Side-chain swaps in a nanobody against the Rickettsia 17 kDa surface antigen

The target is a putative Rickettsia 17 kDa surface antigen from Rhodospirillales, possibly a single domain of it.

Target sequence: MDAADNAGLQGALRQVAAKPVDEVVGWANPDSGKRGAVKILRDGYDSDNRPCREFHSVVILDKLYQHATGFLCRQPDGAWEVADLREFPLFRRPD

Starting nanobody, numbered sequentially along the chain: EVQLLESGGGLVQPGGSLRLSCAASGRSFSLFTLAWFRQAPGKERELVSEIDVFGSTDYADSVKGRFTISRDNSKNTLYLQMNSLKPEDTAVYYCNAEDIFSINGLEYWGQGTLVTVSS

Folding the sequences together gives this model.
């Protein structure tokens, strides 16, 4: 992931934090050829009672898919921060 | 669960046109990469065209400039406009939908619609 890829993903995460469960937010980087999508899976709280939203992220480059899940947790300053990111093995879709 | 149903196949003369449709039931198409495949007698199934969730398209070299894939997420329908048809385009055409959020690459197939290009 280059800096523009990361900026696209971070922008999509900020948008999706305000979306209903299962509503998709996408991003793309034409220079790298990467694109991705994120959606919220469920709402809950962490061990400090901070509001958290579990998300599913996929990053796509051609036939390569990188899935991840994690949590967006509300911080005291009002920002959402990513926690507990779990990346799945890289998946190559057949040609 | 998603069920896919193709329509629009038939017999057409060389140089003619057909429009294939694939209607989905169950889940919204908005989460799927959609594709048309075809299989001619005695040949392996081949990718004809695909369109991703963002509308970006790709085509097999043999159909570029003649076929146009499109999707209408509000109608849960995938289309293939086929122009300048050739006998080599004769095949059963299949609709394919792949869930981009499935870690295992879950995909669904229609039953196919026959296209015959012959004089």
């Amino acid at each position: 992931m280059d800096a523009a890829d990361n900026a696209g993903l971070q922008g999509a995460l900020r948008q999706v934090a305000a979306k209903p469960v299962d509503e998709v937010v996408g991003w793309a980087n034409p220079d790298s050829g990467k694109r991705g999508a994120v959606k919220i899976l469920r709402d809950g709280y962490d061990s400090d009672n901070r509001p958290c939203r579990e998300f599913h992220s996929v990053v796509i480059l051609d036939k390569l898919y990188q899935h991840a899940t994690g949590f967006l947790c509300r911080q005291p300053d009002g920002a959402w921060e990513v926690a507990d990111l779990r990346e799945f093995p890289l998946f190559r879709r057949p040609d | 669960e998603v069920q896919l149903l193709e329509s629009g196949g038939g017999l057409v003369q060389p140089g003619g046109s057909l429009r294939l449709s694939c209607a989905a039931s169950g889940r919204s198409f908005s989460l799927f990469t959609l594709a048309w495949f075809r299989q001619a007698p005695g040949k392996e199934r081949e990718l004809v065209s695909e369109i991703d969730v963002f509308g970006s398209t790709d085509y097999a070299d043999s159909v570029k400039g003649r076929f146009t894939i499109s999707r209408d997420n509000s109608k849960n329908t995938l289309y293939l406009q086929m122009n300048s048809l050739k006998p080599e385009d004769t095949a059963v055409y299949y609709c394919n939908a792949e869930d981009i959020f499935s870690i295992n690459g879950l995909e669904y197939w229609g039953q196919g619609t026959l296209v015959t290009v012959s004089s």

All structures and binding effects described here are computed, and none has been measured.

The first mutant is F101M, in the binder's CDR3. In the starting design, our initial baseline, F101 rests against the target's V24, A37, V38, K39, H56 and V58, mostly strand residues. Predicted binding by the mutant trails that of the baseline. It has no reliable pose, so its contacts cannot be read. With the rest of the binder as it stands, a flexible methionine may not hold this patch as the ring does.

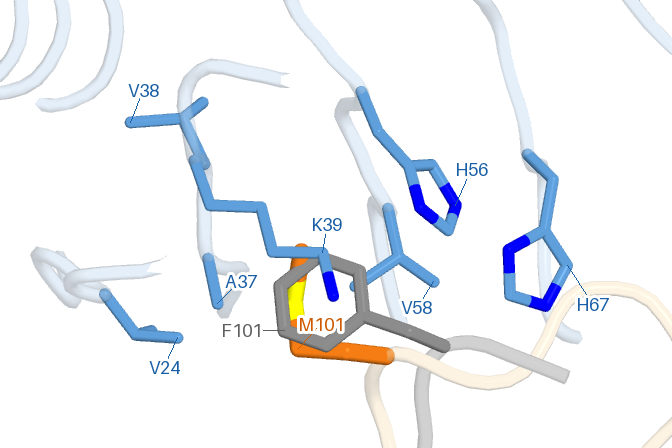
The F101M swap near target V24, A37, K39 and H56, with the old side chain in gray, the new one in orange and target residues in blue. These views use one predicted model apiece and draw its polar contacts as dashes; only those that persist from model to model count as bonds in the text.

F101Q replaces the same phenylalanine with a polar side chain. The change is predicted to hurt binding, and again no trustworthy pose emerges. Glutamine's amide needs hydrogen-bond partners when buried, which a patch rich in valine and alanine probably supplies poorly.

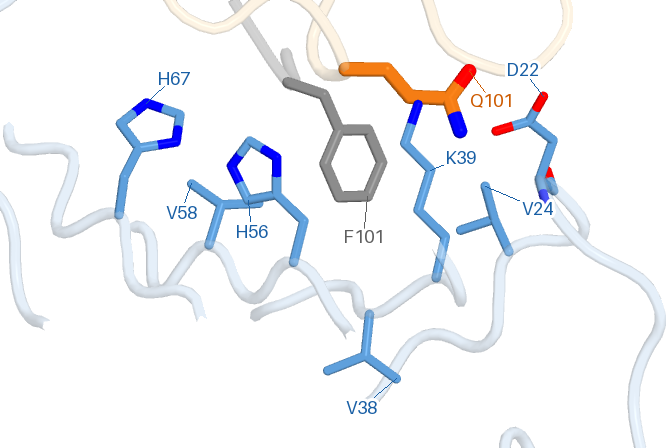
F101Q laid onto the earlier design's pose, near target V24, V38, K39 and H56.

F54E moves to CDR2, where the binder's F54 leans on the target's strand residue R35. Computed affinity declines from the baseline, and the model cannot place the mutant with confidence. A glutamate beside an arginine looks attractive, but the binder's D52 already pairs with R35. A further acid may add little while giving up the ring's packing surface.

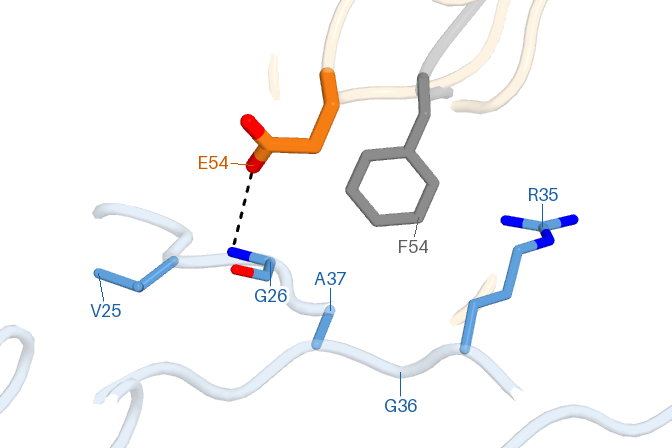
The F54E swap beside target R35, G36 and A37.

E98Y changes a CDR3 glutamate that both lies against the target's loop residue R93 and forms a salt bridge with it. All told, the mutant is predicted to bind much more strongly, and it becomes the baseline. Y98 keeps the packing against R93 and reaches the target's Y65, while the backbone of binder S102 gains a hydrogen bond to target H67. A broad ring that can lie against both arginine and tyrosine seems to be worth more here than the charge pair.

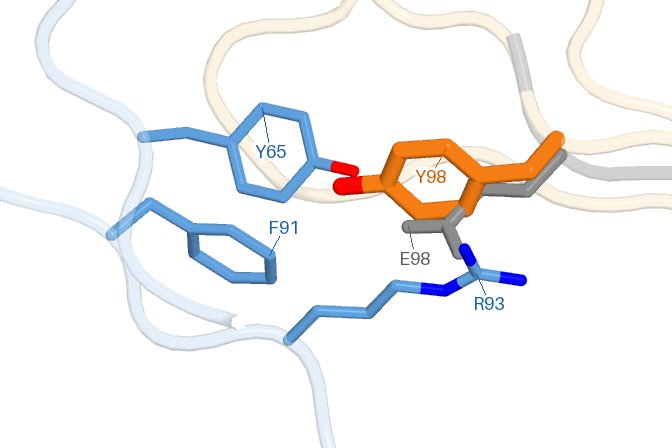
The E98Y swap among target Y65, F91 and R93.

The next mutant combines F54W and F101M. In the current baseline, binder F54 lies on the target's V24, V25 and G26, and F101 covers its original patch from V24 to V58. Predicted affinity goes up, and both swaps are carried forward. W54 settles on target R35, G36 and I60, and M101 on A37, K39 and H56. Elsewhere, binder T33 gains a hydrogen bond to target Y65 and touches R93, and framework F37 meets target P94.

These distant gains suggest that the whole binder sits a little differently. Neither swap can be given the credit from this comparison. Since F101M alone was unfavorable in the starting design, its effect apparently depends on the surrounding residues.

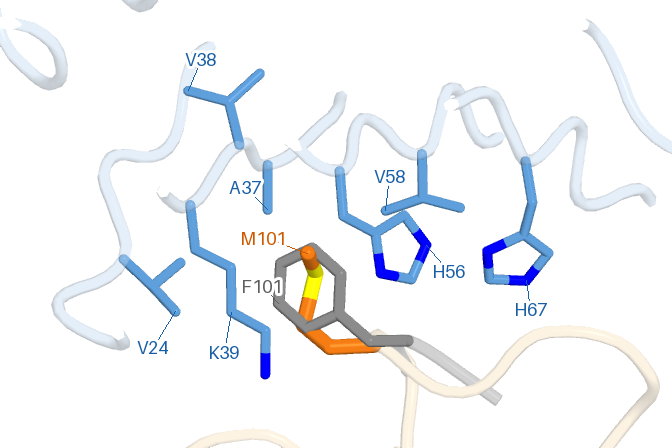
The F101M swap of this double mutant, near target A37, K39 and H56.

N96Q lengthens a binder CDR3 residue that hydrogen-bonds to target R93. Modelled binding falls far behind that of the baseline. Q96 keeps the bond, and binder I100 and M101 reach target I60 and V58. However, the binder's F37 and L47 leave target P94 and D95, and its D58 loses a salt bridge to target K63. Accommodating the longer amide probably shifts the binder at the expense of these outlying contacts.

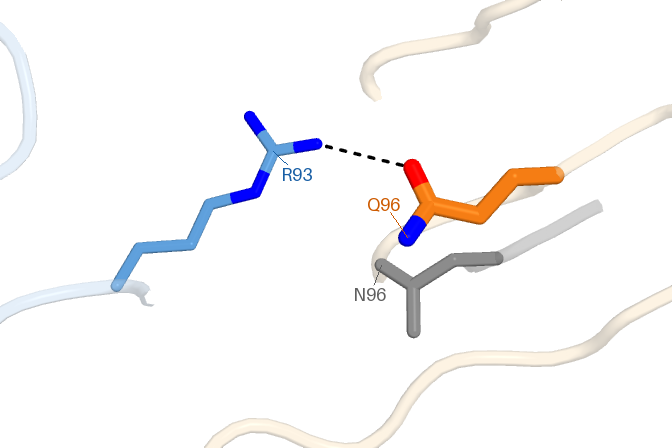
The N96Q swap next to target R93.

D99E lengthens another CDR3 residue, one with no persistent contact with the target. The change is about neutral for predicted binding, so the baseline keeps D99. E99 finds no steady partner either, as one might expect of a side chain outside the interface. The backbone hydrogen bond from binder S102 to target H67 disappears at no evident cost.

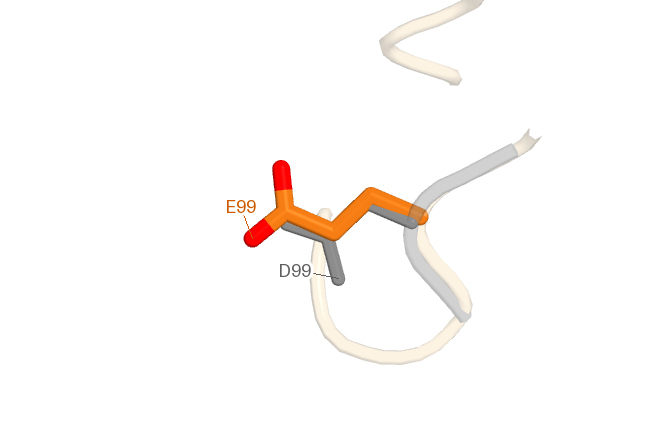
The D99E swap, with no target residue near enough to be drawn.

S102R puts a long, positive side chain on that CDR3 serine, which binds target H67 through its backbone. Computed affinity drops below the baseline. The backbone bond survives, binder I100 gains contact with target I60, and the arginine finds no acidic partner. The contacts do not explain the decline.

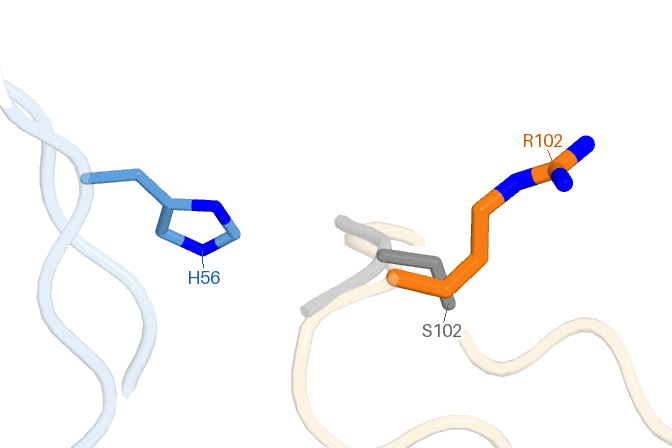
The S102R swap near target H56.

I103L rearranges the branching of a CDR3 side chain that sits against the target's H56, H67 and F88. Overall, the mutant is predicted to bind more strongly, and L103 joins the baseline. Leucine keeps H56 and F88 and trades H67 for the target's T69, while binder S102 loses its backbone bond to H67. Branching farther from the backbone may give a better fit in this recess between the target's strands and its F88 loop.

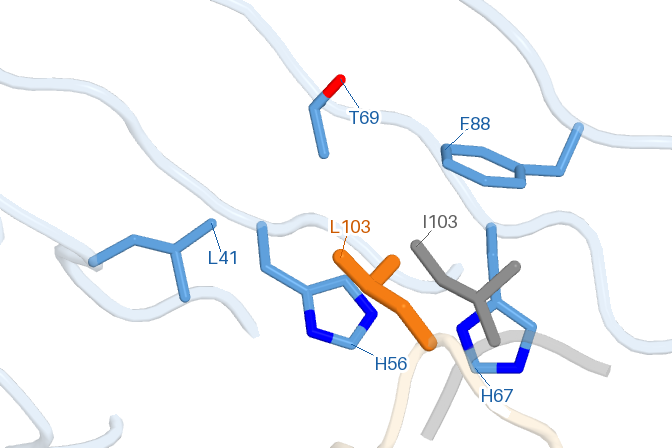
The I103L swap among target H56, H67, T69 and F88.

W54M and D58E come together, both in CDR2. The binder's W54 covers target R35, G36 and I60, and its D58 forms the salt bridge with target K63. Predicted affinity goes down sharply, and no dependable pose remains. Methionine lacks the flat face of tryptophan, and glutamate places its charge farther out than aspartate. Either could be responsible, and this mutant cannot separate them.

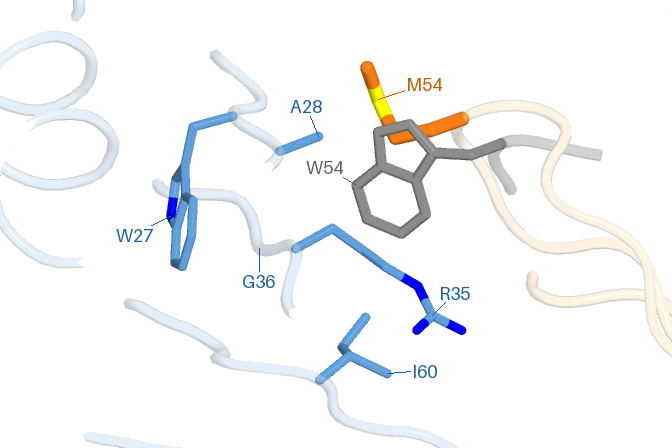
The W54M swap of this double mutant, near target R35, G36 and I60.

Y98L and S102G form another pair, in CDR3. In the current baseline, binder Y98 nestles against target Y65, F91 and R93 and hydrogen-bonds to H67, while S102 only grazes H56 and H67. Binding by the mutant is predicted to lag far behind the baseline.

L98 keeps the same packing partners but cannot make the hydrogen bond, and G102 just brushes H67. Binder F37 leaves target P94, L103 shifts from T69 to H67, and I100 reaches I60. The binder's D58 also comes close to the like-charged target D62. Losing the tyrosine is a plausible cause, but glycine may loosen the loop as well, so the blame stays unassigned.

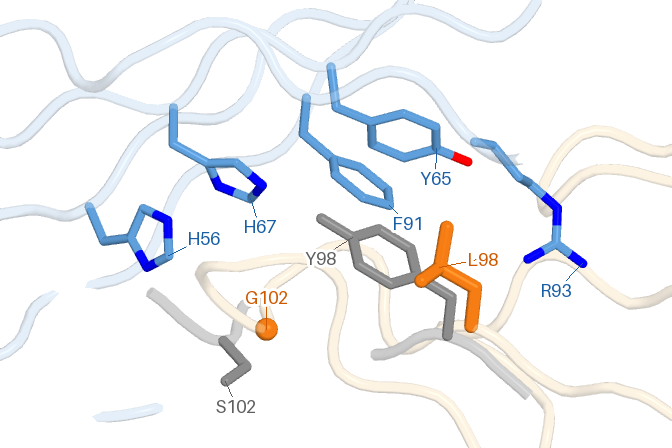
The Y98L and S102G swaps near target H56, Y65, H67, F91 and R93.

M101F restores the original phenylalanine. The baseline's M101 contacts target A37, V38, K39 and H56, and its backbone hydrogen-bonds to K39. The change is predicted to hurt binding badly. The ring adds target V24 and V58, and binder S102 and L103 regain H67. But the backbone bond to K39 goes, binder T33 and F37 lose their contacts, and binder R27 approaches the similarly positive K39.

This single swap shows that the model prefers methionine in the present binder, the reverse of its preference in the starting design. The rigid ring probably conflicts with the seating that the other accepted swaps favor.

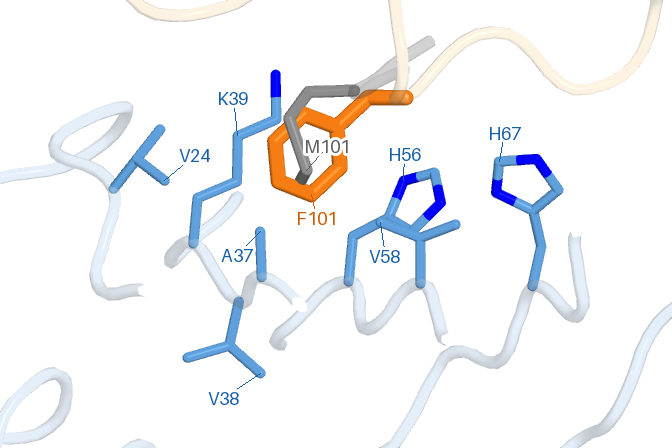
The M101F swap near target V24, A37, K39, H56 and V58.

L103F enlarges the binder leucine that rests on target H56, T69 and F88. Computed affinity shows a decline from the baseline. F103 keeps those neighbors and adds H67, and the backbone bond from binder S102 to H67 returns. The added contacts do not account for the loss, though the ring may be too bulky or rigid for a site that suits leucine.

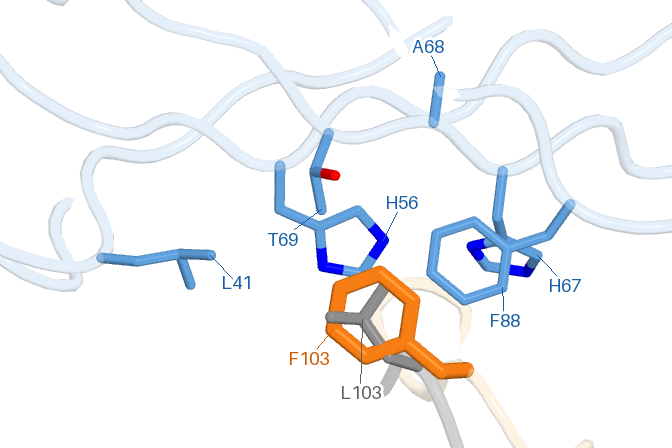
The L103F swap among target H56, H67, T69 and F88.

D58G removes the binder's CDR2 side chain that pairs with target K63. All told, the mutant is expected to bind much more weakly. G58 makes no lasting contact, and binder T33 and F37 also come away from target Y65, R93 and P94. Binder M101 and L103 pick up V58 and H67, evidently without compensating. The salt bridge may help set the binder's orientation, although glycine's flexibility could also contribute.

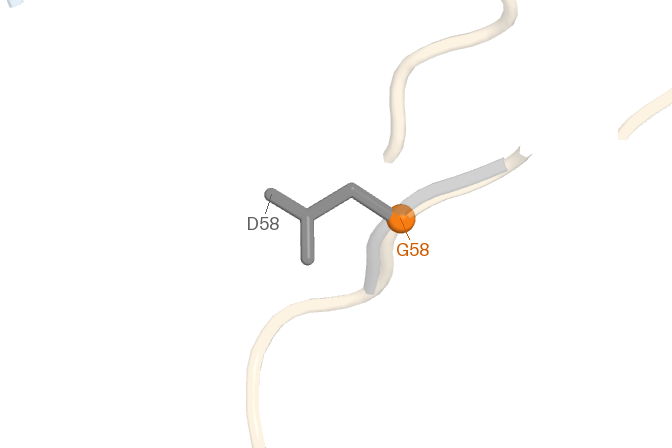
The D58G swap, with the old binder laid onto the new pose and no target residue close enough to be drawn.

D52E lengthens the binder's CDR2 aspartate that forms a salt bridge with target R35. Predicted affinity goes down steeply. E52 keeps the bridge, and CDR3 gains contacts with target V58 and H67, but binder T33 and F37 again lose their partners. As with N96Q, the likely explanation is that preserving an interaction with a longer side chain displaces the rest of the binder.

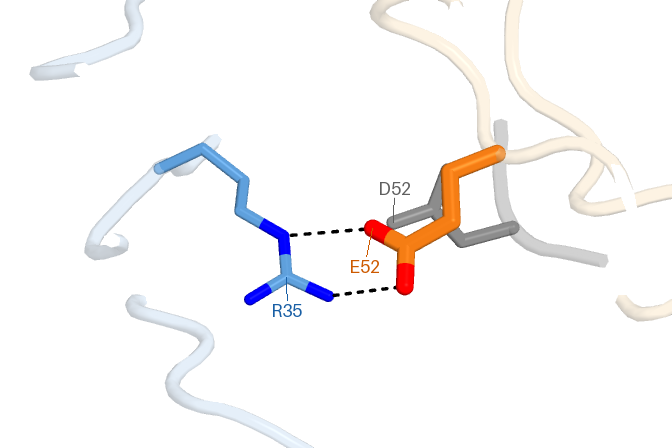
The D52E swap next to target R35.

Y98E returns the original glutamate to CDR3, removing the tyrosine that contacts target Y65, F91 and R93 and hydrogen-bonds to H67. Modelled binding trails the baseline by a wide margin, and no convincing pose is found. This agrees with E98Y: an acid apparently cannot replace the ring, even with R93 nearby.

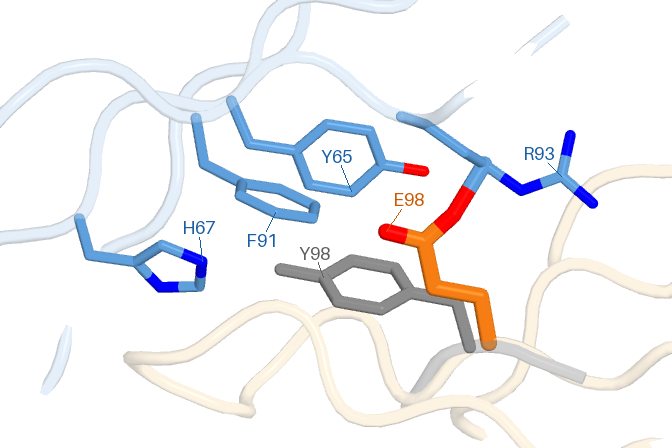
The Y98E swap among target Y65, H67, F91 and R93.

The best design overall is the baseline reached with I103L. It carries F54W, E98Y, F101M and I103L, has a confidently modelled interface, and is predicted to bind far better than the starting nanobody.

Final sequence: EVQLLESGGGLVQPGGSLRLSCAASGRSFSLFTLAWFRQAPGKERELVSEIDVWGSTDYADSVKGRFTISRDNSKNTLYLQMNSLKPEDTAVYYCNAYDIMSLNGLEYWGQGTLVTVSS

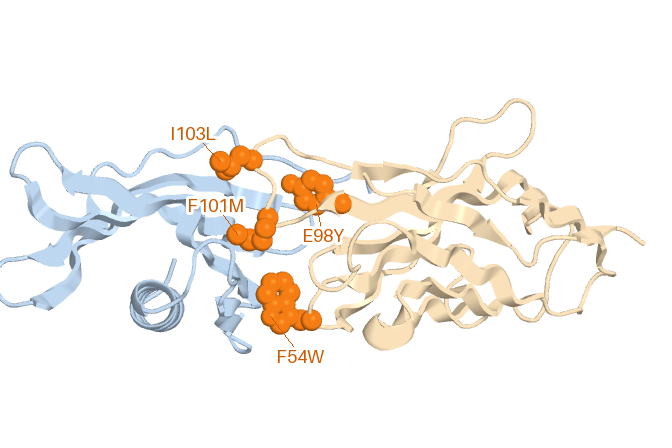
The whole final complex, with the target in pale blue, the binder in pale orange and the side chains that differ from the start as orange spheres.

Against this target, the predictions favor a binder that covers the strand surface with well-fitted, largely nonpolar side chains. The clearest preference is tyrosine at binder position 98, against target Y65, F91 and R93 and bonded to H67. Position 103 favors leucine over isoleucine or phenylalanine beside target H56, T69 and F88. Position 101 favors methionine over the target's A37 to K39 stretch, but only in the company of the other accepted swaps. Tryptophan at 54 fits over target R35, G36 and I60, though its contribution is never isolated.

Around these, the predictions favor short polar side chains facing the target's positive residues: binder D52 for R35, D58 for K63 and N96 for R93. Binder E50 and E107 also form salt bridges in the final model but are untested. Contacts from binder T33 and F37 to target Y65, R93 and P94 seem to mark the preferred seating, since several of the largest predicted losses break some or all of them.

The predictions argue against acids at 54 or 98, glutamine at 101, arginine at 102, glycine at 58, and longer side chains at 52 or 96. Position 99 tolerates either acid. Extra contacts near target V58 or H67 are not enough to raise predicted affinity, especially when the rest of the interface loosens to make them.